# Designing a minibinder for a Lactococcus prophage protein

The target is a prophage protein from Lactococcus, or possibly one domain of it.

Target sequence: MGRQELLEYLLREIEKCGFEIFAVDILPIPAAVNVDKKLMIYNFKEASPFEIAHELIHILNKDNHRGEYFDAINPQEVRANHEALLLLWEIFEANGGTYEYFNVFVDTTDAPFELAYSIISKEYSEMHDYIVDYISYFNVLESVNIYTRIAS

The site combines largely hydrophobic strands with neighbouring loops, and the starting design is a 74-residue minibinder that meets it with two helices and their connecting loop. All structures and binding outcomes here are computed, and none is measured.

Starting sequence: IQPVVQTIKLLGGRSRDAVLYMLRYLAREVNDEEVIDILRKYIDVAEESDDMDKVVDDAYDEMVELQERREREQ

In silico complex, binder last:
Amino acid sequence: MGRQELLEYLLREIEKCGFEIFAVDILPIPAAVNVDKKLMIYNFKEASPFEIAHELIHILNKDNHRGEYFDAINPQEVRANHEALLLLWEIFEANGGTYEYFNVFVDTTDAPFELAYSIISKEYSEMHDYIVDYISYFNVLESVNIYTRIAS
Amino acid sequence: IQPVVQTIKLLGGRSRDAVLYMLRYLAREVNDEEVIDILRKYIDVAEESDDMDKVVDDAYDEMVELQERREREQ
């Protein structure tokens, strides 16, 4: 499933929840939802499948806006990111995706790479070892084995 | 105009700071003097009002009236 097909799938799921959806090109954030008004707005130039899935999670959990909407470290926002990744990964697997295609998953969804690795490796213990190997590729010699020292 | 109308509706139930942030953003980004005039009016109201839901509802209604007037003139 390509990026555009995934976007359209997610938007249809939001519509099934009874939401009106508006695509705009003037919005300071990629997407936003008002659960009480059953309204969803997204910037069609900026919003990724990850960001649309994030809003769908708020809809499914019936998260009312509680305080500052633009507070990204809000626990509800952190949970929504986590659940959005799990939802997108489930869709990816249902369409024949496997861990071998993890980079395709990240590229298709535009999910934050480190967050996606953290969450998916928790579901699959083999990915933990893979993350350690990635970090080793980026370290200089004096940083070699930092995880071996910590994990030992 | 339609993006502005829906963005104002989105603000229902949000704090003064969130309402002001969005209205100021739209006033900077929109290239439409009638829309900007409405936005500036409601920025001023929002800074002093105790009832953000009324501010949002009134701004929405005025913007819809502008939109409907323009559609009749086409």

On binder helix 1, Pro3 rests on target Val24, Gln6 on Phe22, and Lys9 on Lys37 and Leu39. Binder Leu10 sits among target Ala32, Val33, Asn34 and Ile41. The backbones of binder Leu10 and Gly12 hydrogen-bond to target Asn34, while binder Arg14 bonds to the backbone of target Val33. Helix 2 lies against the target loops carrying Pro28 and Phe70.

## Trial 1: phenylalanine in place of Tyr21

Binder Tyr21, on helix 2, lies against target Pro28 and Phe70. Following the swap, with the starting design as reference, predicted affinity decreases.

The variant has no reliably modelled pose. The lost hydroxyl has no evident hydrogen bond to the target, so the contacts leave this unexplained, and the starting design stays.

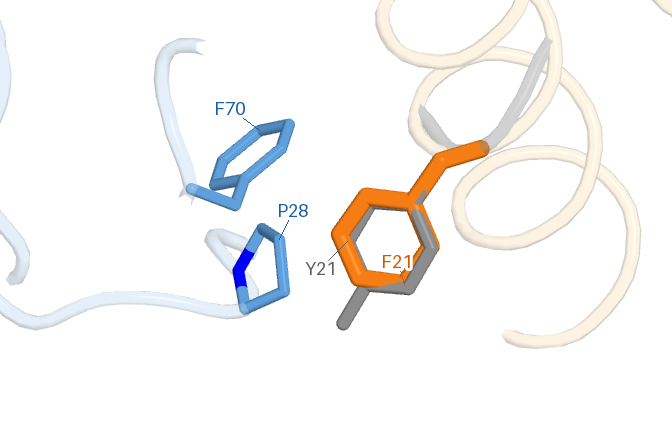
Phenylalanine (orange) in place of Tyr21 (gray), overlaid on the earlier pose, with target Pro28 and Phe70 (blue). In every panel, a dashed line is a polar contact in that particular model; the text goes by what most predictions agree on, which may be fewer bonds.

## Trial 2: arginine in place of Tyr25

Binder Tyr25, a turn further along, covers target Ile26, Leu27 and Pro28. For the arginine variant, we'd expect binding to be weaker than the running best's.

Its placement on the target is uncertain. A flexible, charged side chain probably covers this nonpolar loop less well than a ring does. Tyr25 stays.

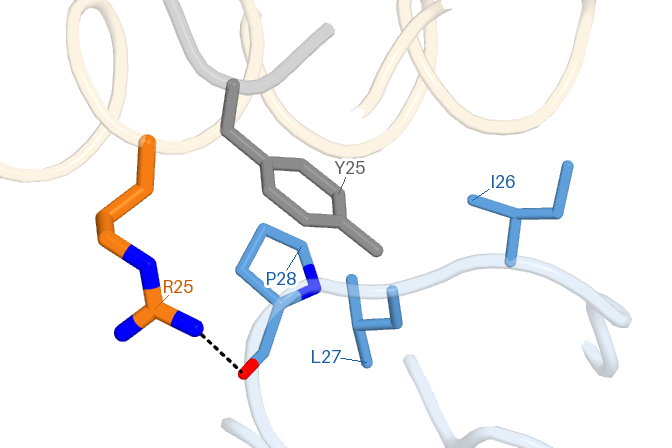
Arginine in place of Tyr25, with target Ile26, Leu27 and Pro28.

## Trial 3: aspartate in place of Ala18, threonine in place of Met22

On binder helix 2, Ala18 touches target Phe70, and Met22 touches target Pro28 and Phe70. Together the swaps greatly boost predicted affinity, and both are carried forward.

Asp18 packs against target Glu68 and Tyr69 and hydrogen-bonds to the Tyr69 backbone, despite sharing Glu68's charge. Thr22 keeps the Pro28 contact and also bonds to Tyr69. Binder Tyr21 now reaches Tyr69 too, and binder Glu29 reaches target Ile26. Securing the Tyr69 loop plausibly explains the gain, though neither swap is tested alone.

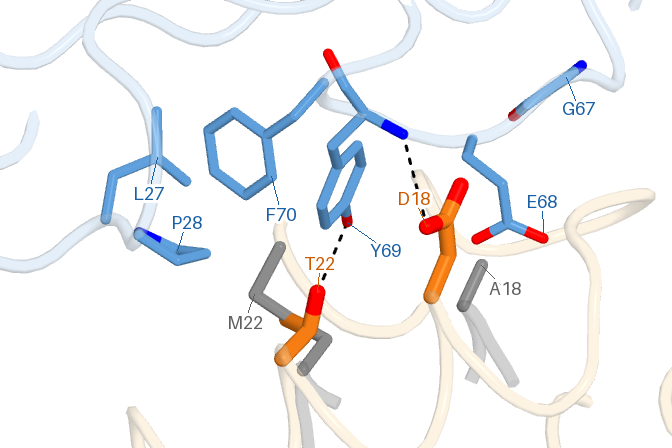
Aspartate in place of Ala18 and threonine in place of Met22, with target Pro28, Glu68, Tyr69 and Phe70.

## Trial 4: alanine in place of Pro3, asparagine in place of Asp18

Binder Pro3 touches target Val24, while Asp18 engages target Glu68 and Tyr69. Following these swaps, the modelled complex shows essentially unchanged binding, and neither is kept.

Ala3 still touches Val24. Asn18 packs against Tyr69 and bonds to the backbones of target Gly67 and Tyr69, suggesting that position 18 needs no charge.

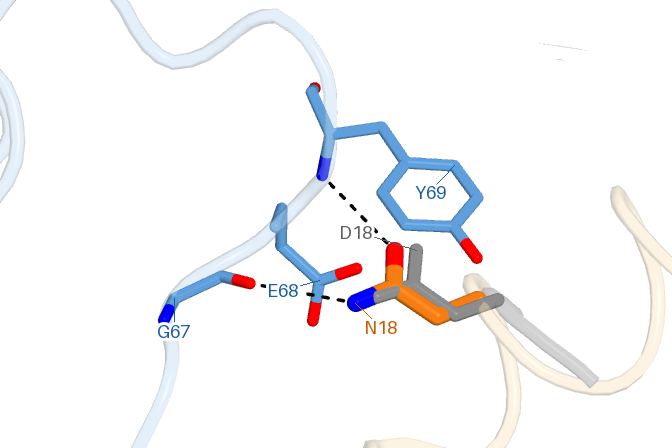
Asparagine in place of Asp18, with target Gly67, Glu68 and Tyr69.

## Trial 5: isoleucine in place of Leu11

Binder Leu11, on helix 1, only grazes target Tyr69. Relative to the running best, predicted affinity after the swap is maintained, and Leu11 stays.

Ile11 is just as peripheral, which may explain the tolerance. Binder Leu10 stops packing against target Asn34 and binder Arg14 loses its bond to target Val33, at no apparent cost.

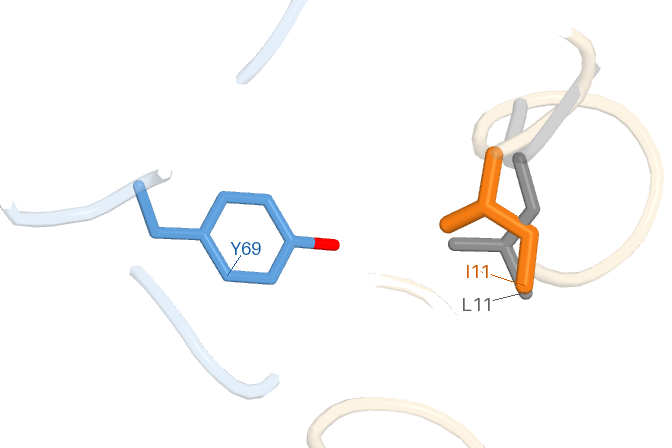
Isoleucine in place of Leu11, with target Tyr69.

## Trial 6: valine in place of Asp18

Binder Asp18 bonds to the target Tyr69 backbone while lying near the acidic Glu68. For the valine variant, we'd expect binding on par with the running best's, so Asp18 stays.

Val18 touches Tyr69 without that bond, and binder Arg14 loses its Tyr69 contact. Relief of charge repulsion may offset these losses.

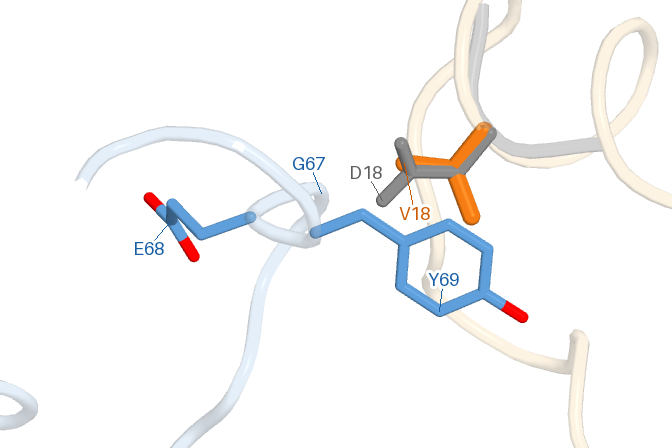
Valine in place of Asp18, with target Gly67, Glu68 and Tyr69.

## Trial 7: asparagine in place of Asp18, methionine in place of Thr22

Binder Asp18 and Thr22 both hydrogen-bond to target Tyr69, and Thr22 also touches target Pro28. The pair severely compromises predicted affinity and is dropped.

Asn18 now bonds to target Glu68, while Met22 lies on target Leu27 and Pro28. Neither holds Tyr69, and binder Tyr21 loses it too. Since asparagine is tolerated in trial 4, the likelier cause is replacing threonine's small, hydroxyl-bearing side chain.

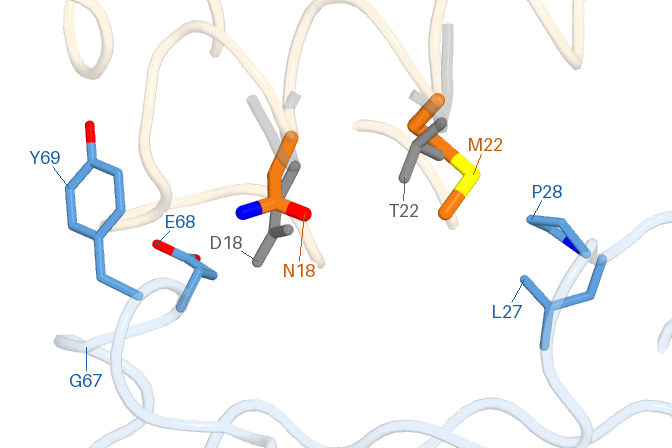
Asparagine in place of Asp18 and methionine in place of Thr22, with target Leu27, Pro28, Glu68 and Tyr69.

## Trial 8: phenylalanine in place of both Pro3 and Glu29

Binder Pro3 meets target Val24, and Glu29, on helix 2, meets target Ile26. Following the swaps, the modelled complex shows greatly impaired binding, and neither is kept.

The binder adopts a different pose. Phe3 contacts target Leu27, Pro28, Ile29, Ala32 and Ile41, while Phe29 takes the strand patch previously occupied by binder Leu10. The added rings may favor a competing, poorer arrangement.

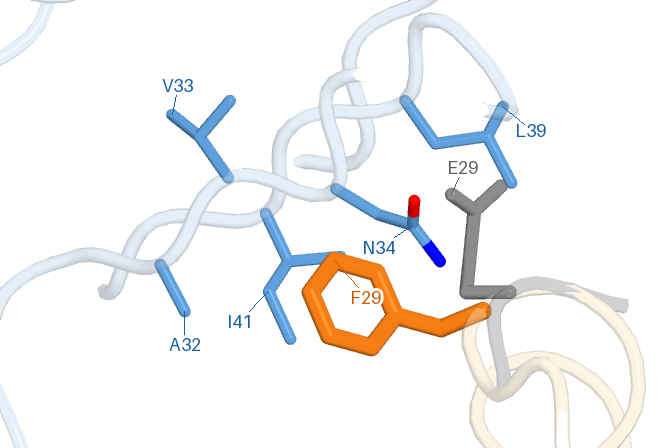
Phenylalanine in place of Glu29, the old binder overlaid on the new pose, with target Ala32, Val33, Asn34, Leu39 and Ile41.

## Trial 9: leucine in place of Gln2, tyrosine in place of Ser15

Binder Gln2, on helix 1, brushes target Phe22, and Ser15, in the loop, hydrogen-bonds to target Glu68. Against the running best, computed affinity is maintained, and neither swap is adopted.

Leu2 makes no lasting contact, and Tyr15 only skims target Arg66. The serine's bond is gone, but binder Asp18 no longer lies close to Glu68's charge, which may compensate.

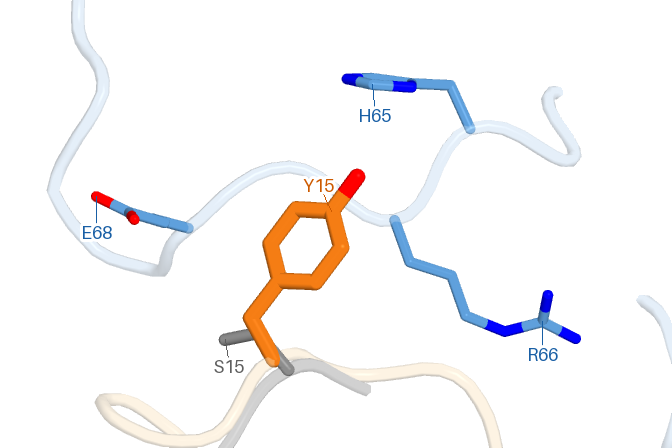
Tyrosine in place of Ser15, with target His65, Arg66 and Glu68.

## Trial 10: lysine in place of Tyr25, arginine in place of Glu29

Binder Tyr25 spans target Ile26 to Pro28, and Glu29 touches Ile26. For this variant, we'd expect binding to be much weaker than the running best's, so both swaps are dropped.

Lys25 reaches only Pro28. Arg29 bonds to the backbones of target Ile26 and Leu27, and binder Pro3, Val4 and Leu26 gain contact with Ile26, while Leu10 stops packing against target Asn34. As in trial 2, losing the ring is a plausible cause, although Arg29 may contribute.

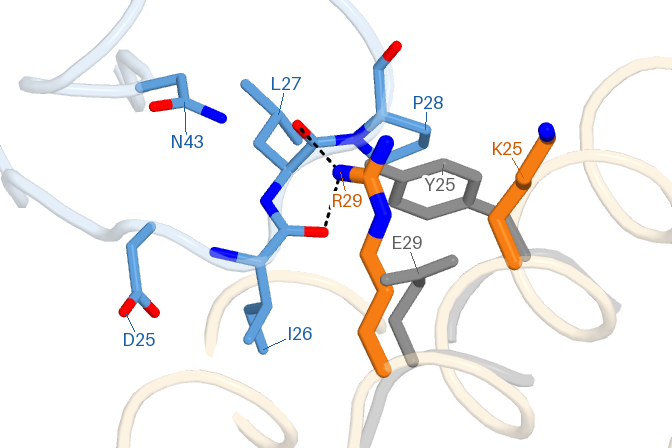
Lysine in place of Tyr25 and arginine in place of Glu29, with target Ile26, Leu27 and Pro28.

## Trial 11: glycine in place of Asp17, phenylalanine in place of Tyr21

Binder Asp17, on helix 2, sits near the like charge of target Glu68, and Tyr21 contacts target Pro28, Tyr69 and Phe70. The swaps spare predicted affinity but are not carried forward.

Gly17 has no stable contact, and Phe21 keeps all the tyrosine's partners. The hydroxyl seems more dispensable than in trial 1, perhaps because Tyr69 is now held, though removing Asp17's charge could mask a cost.

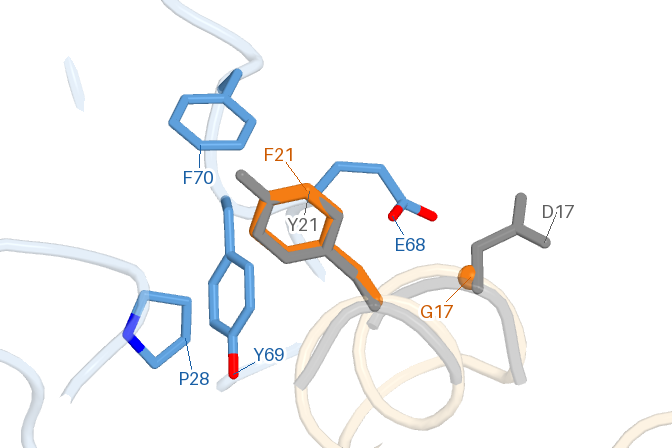
Glycine in place of Asp17 and phenylalanine in place of Tyr21, with target Pro28, Glu68, Tyr69 and Phe70.

## Trial 12: phenylalanine in place of Leu26, isoleucine in place of Glu29

On binder helix 2, Leu26 scarcely reaches target Ile26, while Glu29 rests against it. Following the swaps, the complex shows sharply impaired binding in the prediction, and neither is kept.

No dependable pose emerges, so contacts offer no explanation. The extra bulk might disturb the binder's own helix packing.

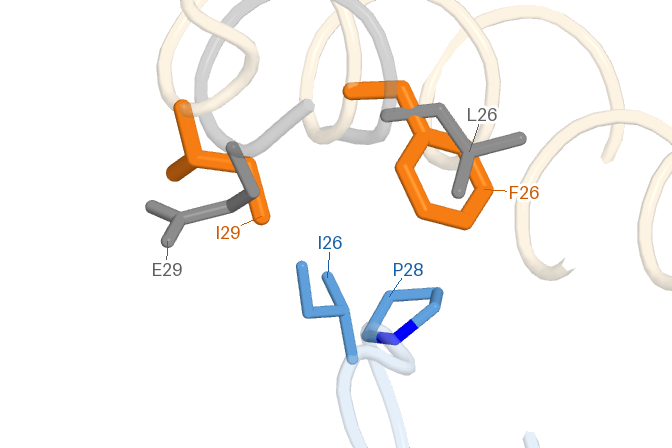
Phenylalanine in place of Leu26 and isoleucine in place of Glu29, with target Ile26 and Pro28.

## Trial 13: tryptophan in place of Thr7, glutamine in place of Gly13

Binder Thr7, on helix 1, lightly touches target Leu27 and Ile41, while Gly13, in the loop, has no regular partner. The pair heavily compromises predicted affinity and is discarded.

Trp7 packs against target Leu27, Pro28, Ile29, Ala32 and Ile41 and bonds to the Ile26 backbone. Gln13 bonds to target Asp36. However, binder Lys9 loses target Lys37, and binder Glu29 loses Ile26. The large ring may shift the helices, or the loop may need glycine's flexibility.

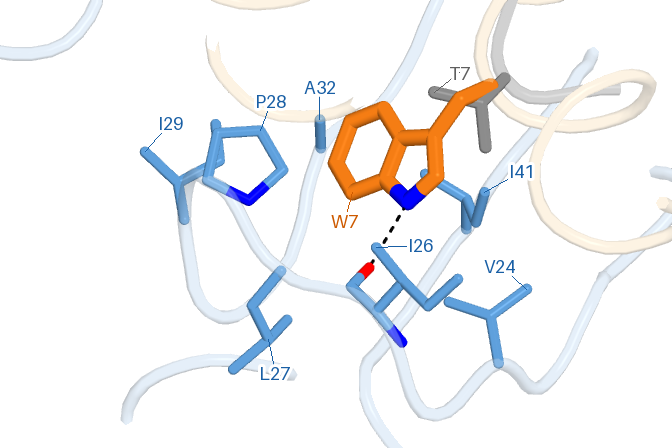
Tryptophan in place of Thr7, with target Ile26, Leu27, Pro28, Ile29, Ala32 and Ile41.

## Trial 14: glutamate in place of Gln6, phenylalanine in place of Tyr21

Binder Gln6 lies on target Phe22, and Tyr21 on target Pro28, Tyr69 and Phe70. With the running best as reference, predicted affinity decreases steeply, and both swaps are dropped.

The new residues keep the same partners, so the contacts do not explain the fall. Phe21 is tolerated in trial 11, which casts suspicion on Glu6: its charge may be unwelcome against Phe22, in a site that also includes target Glu20.

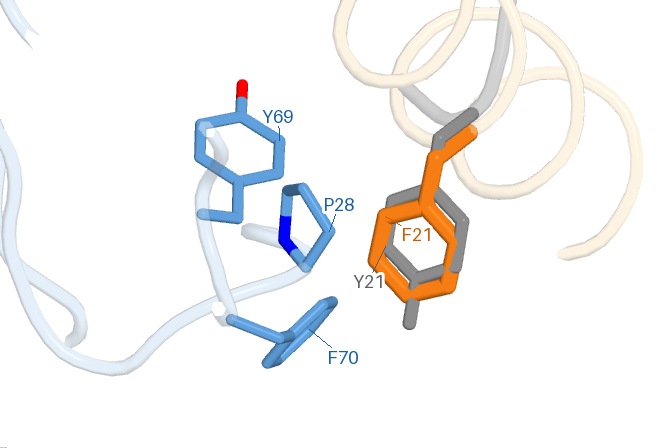
Phenylalanine in place of Tyr21, with target Pro28, Tyr69 and Phe70.

## Trial 15: asparagine in place of Asp17

Binder Asp17 places a negative charge near target Glu68. For the asparagine variant, we'd expect binding to be stronger than the running best's, and the swap is carried forward.

Asn17 hydrogen-bonds to Glu68 and packs against it, and binder Ser15 gains packing there too. The similarly sized amide probably turns a repulsion into a favorable contact, something glycine's lack of a side chain does not offer in trial 11.

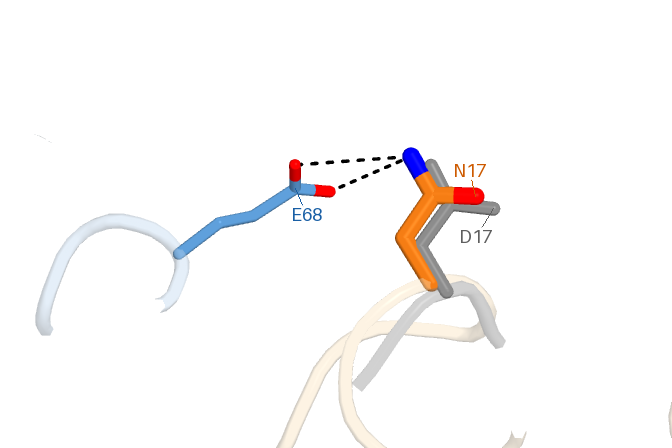
Asparagine in place of Asp17, with target Glu68.

## Trial 16: alanine in place of Gly12, phenylalanine in place of Tyr21

Binder Gly12, in the loop, bonds through its backbone to target Asn34, and Tyr21 meets target Pro28, Tyr69 and Phe70. These swaps spare computed affinity, and neither is adopted.

Ala12 retains the bond and adds contact with target Lys37, while Phe21 preserves the ring's contacts. There appears to be room for a methyl group at position 12.

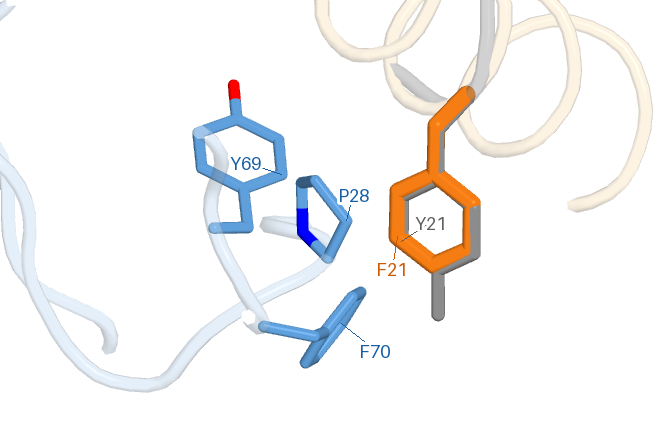
Phenylalanine in place of Tyr21, beside target Pro28, Tyr69 and Phe70.

## Trial 17: leucine in place of Gly12, methionine in place of Asp18

Binder Gly12 bonds to target Asn34, and Asp18 to the backbone of target Tyr69. Following the swaps, the modelled complex shows greatly impaired binding, and both are dropped.

Leu12 keeps its backbone bond and touches target Lys37, which binder Lys9 loses. Met18 lies against target Glu68 and Tyr69 without a hydrogen bond. Binder Thr7 gains target Leu27, but binder Arg14 and Ser15 lose their packing against Tyr69 and Glu68, respectively. Smaller replacements are tolerated at both positions, so bulk at either may be responsible.

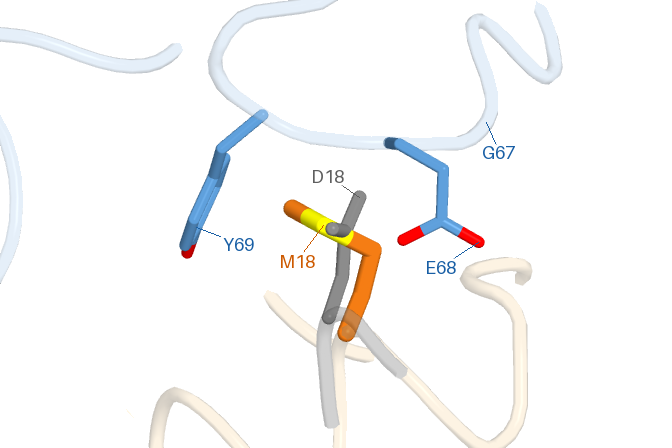
Methionine in place of Asp18, with target Gly67, Glu68 and Tyr69.

## The final design

The overall best comes from trial 15, with asparagine in place of Asp17, aspartate in place of Ala18 and threonine in place of Met22. It is predicted to bind far better than the starting design, and its interface is modelled with confidence.

Final sequence: IQPVVQTIKLLGGRSRNDVLYTLRYLAREVNDEEVIDILRKYIDVAEESDDMDKVVDDAYDEMVELQERREREQ

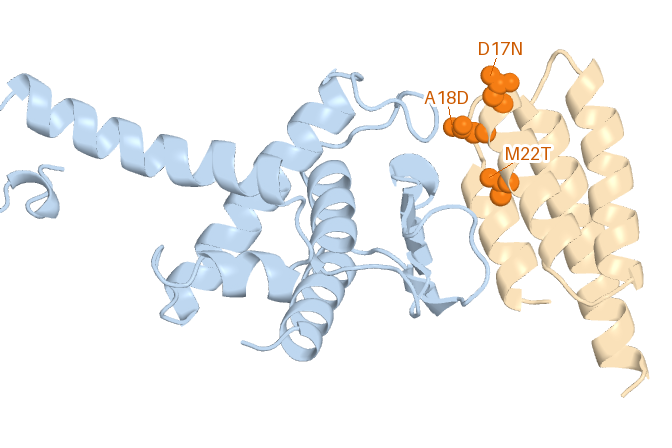
The final complex, with the target pale blue, the binder pale orange and the side chains that differ from the start as orange spheres.

## What this target wants from a binder

The predictions favor nonpolar packing combined with hydrogen bonds to the target's Glu68 and Tyr69. Binder Leu10 covers the strand patch, and its backbone and Gly12's bond to target Asn34, though Leu10 itself is never varied. On helix 2, they favor aromatic rings at positions 21 and 25 around target Pro28, threonine at 22 to bond with Tyr69, and a neutral hydrogen-bond donor at 17 facing Glu68. Binder position 18 accepts compact aspartate, asparagine or valine, and position 12 accepts glycine or alanine.

The predictions disfavor a positive charge at binder position 25 and an acid at 17. On the less certain evidence of paired swaps, they also disfavor an acid at 6, methionine at 22, and larger or more hydrophobic side chains at 3, 7, 12, 18, 26 and 29. Several such variants gain contacts yet lose predicted affinity, so an added contact is best judged by what it displaces.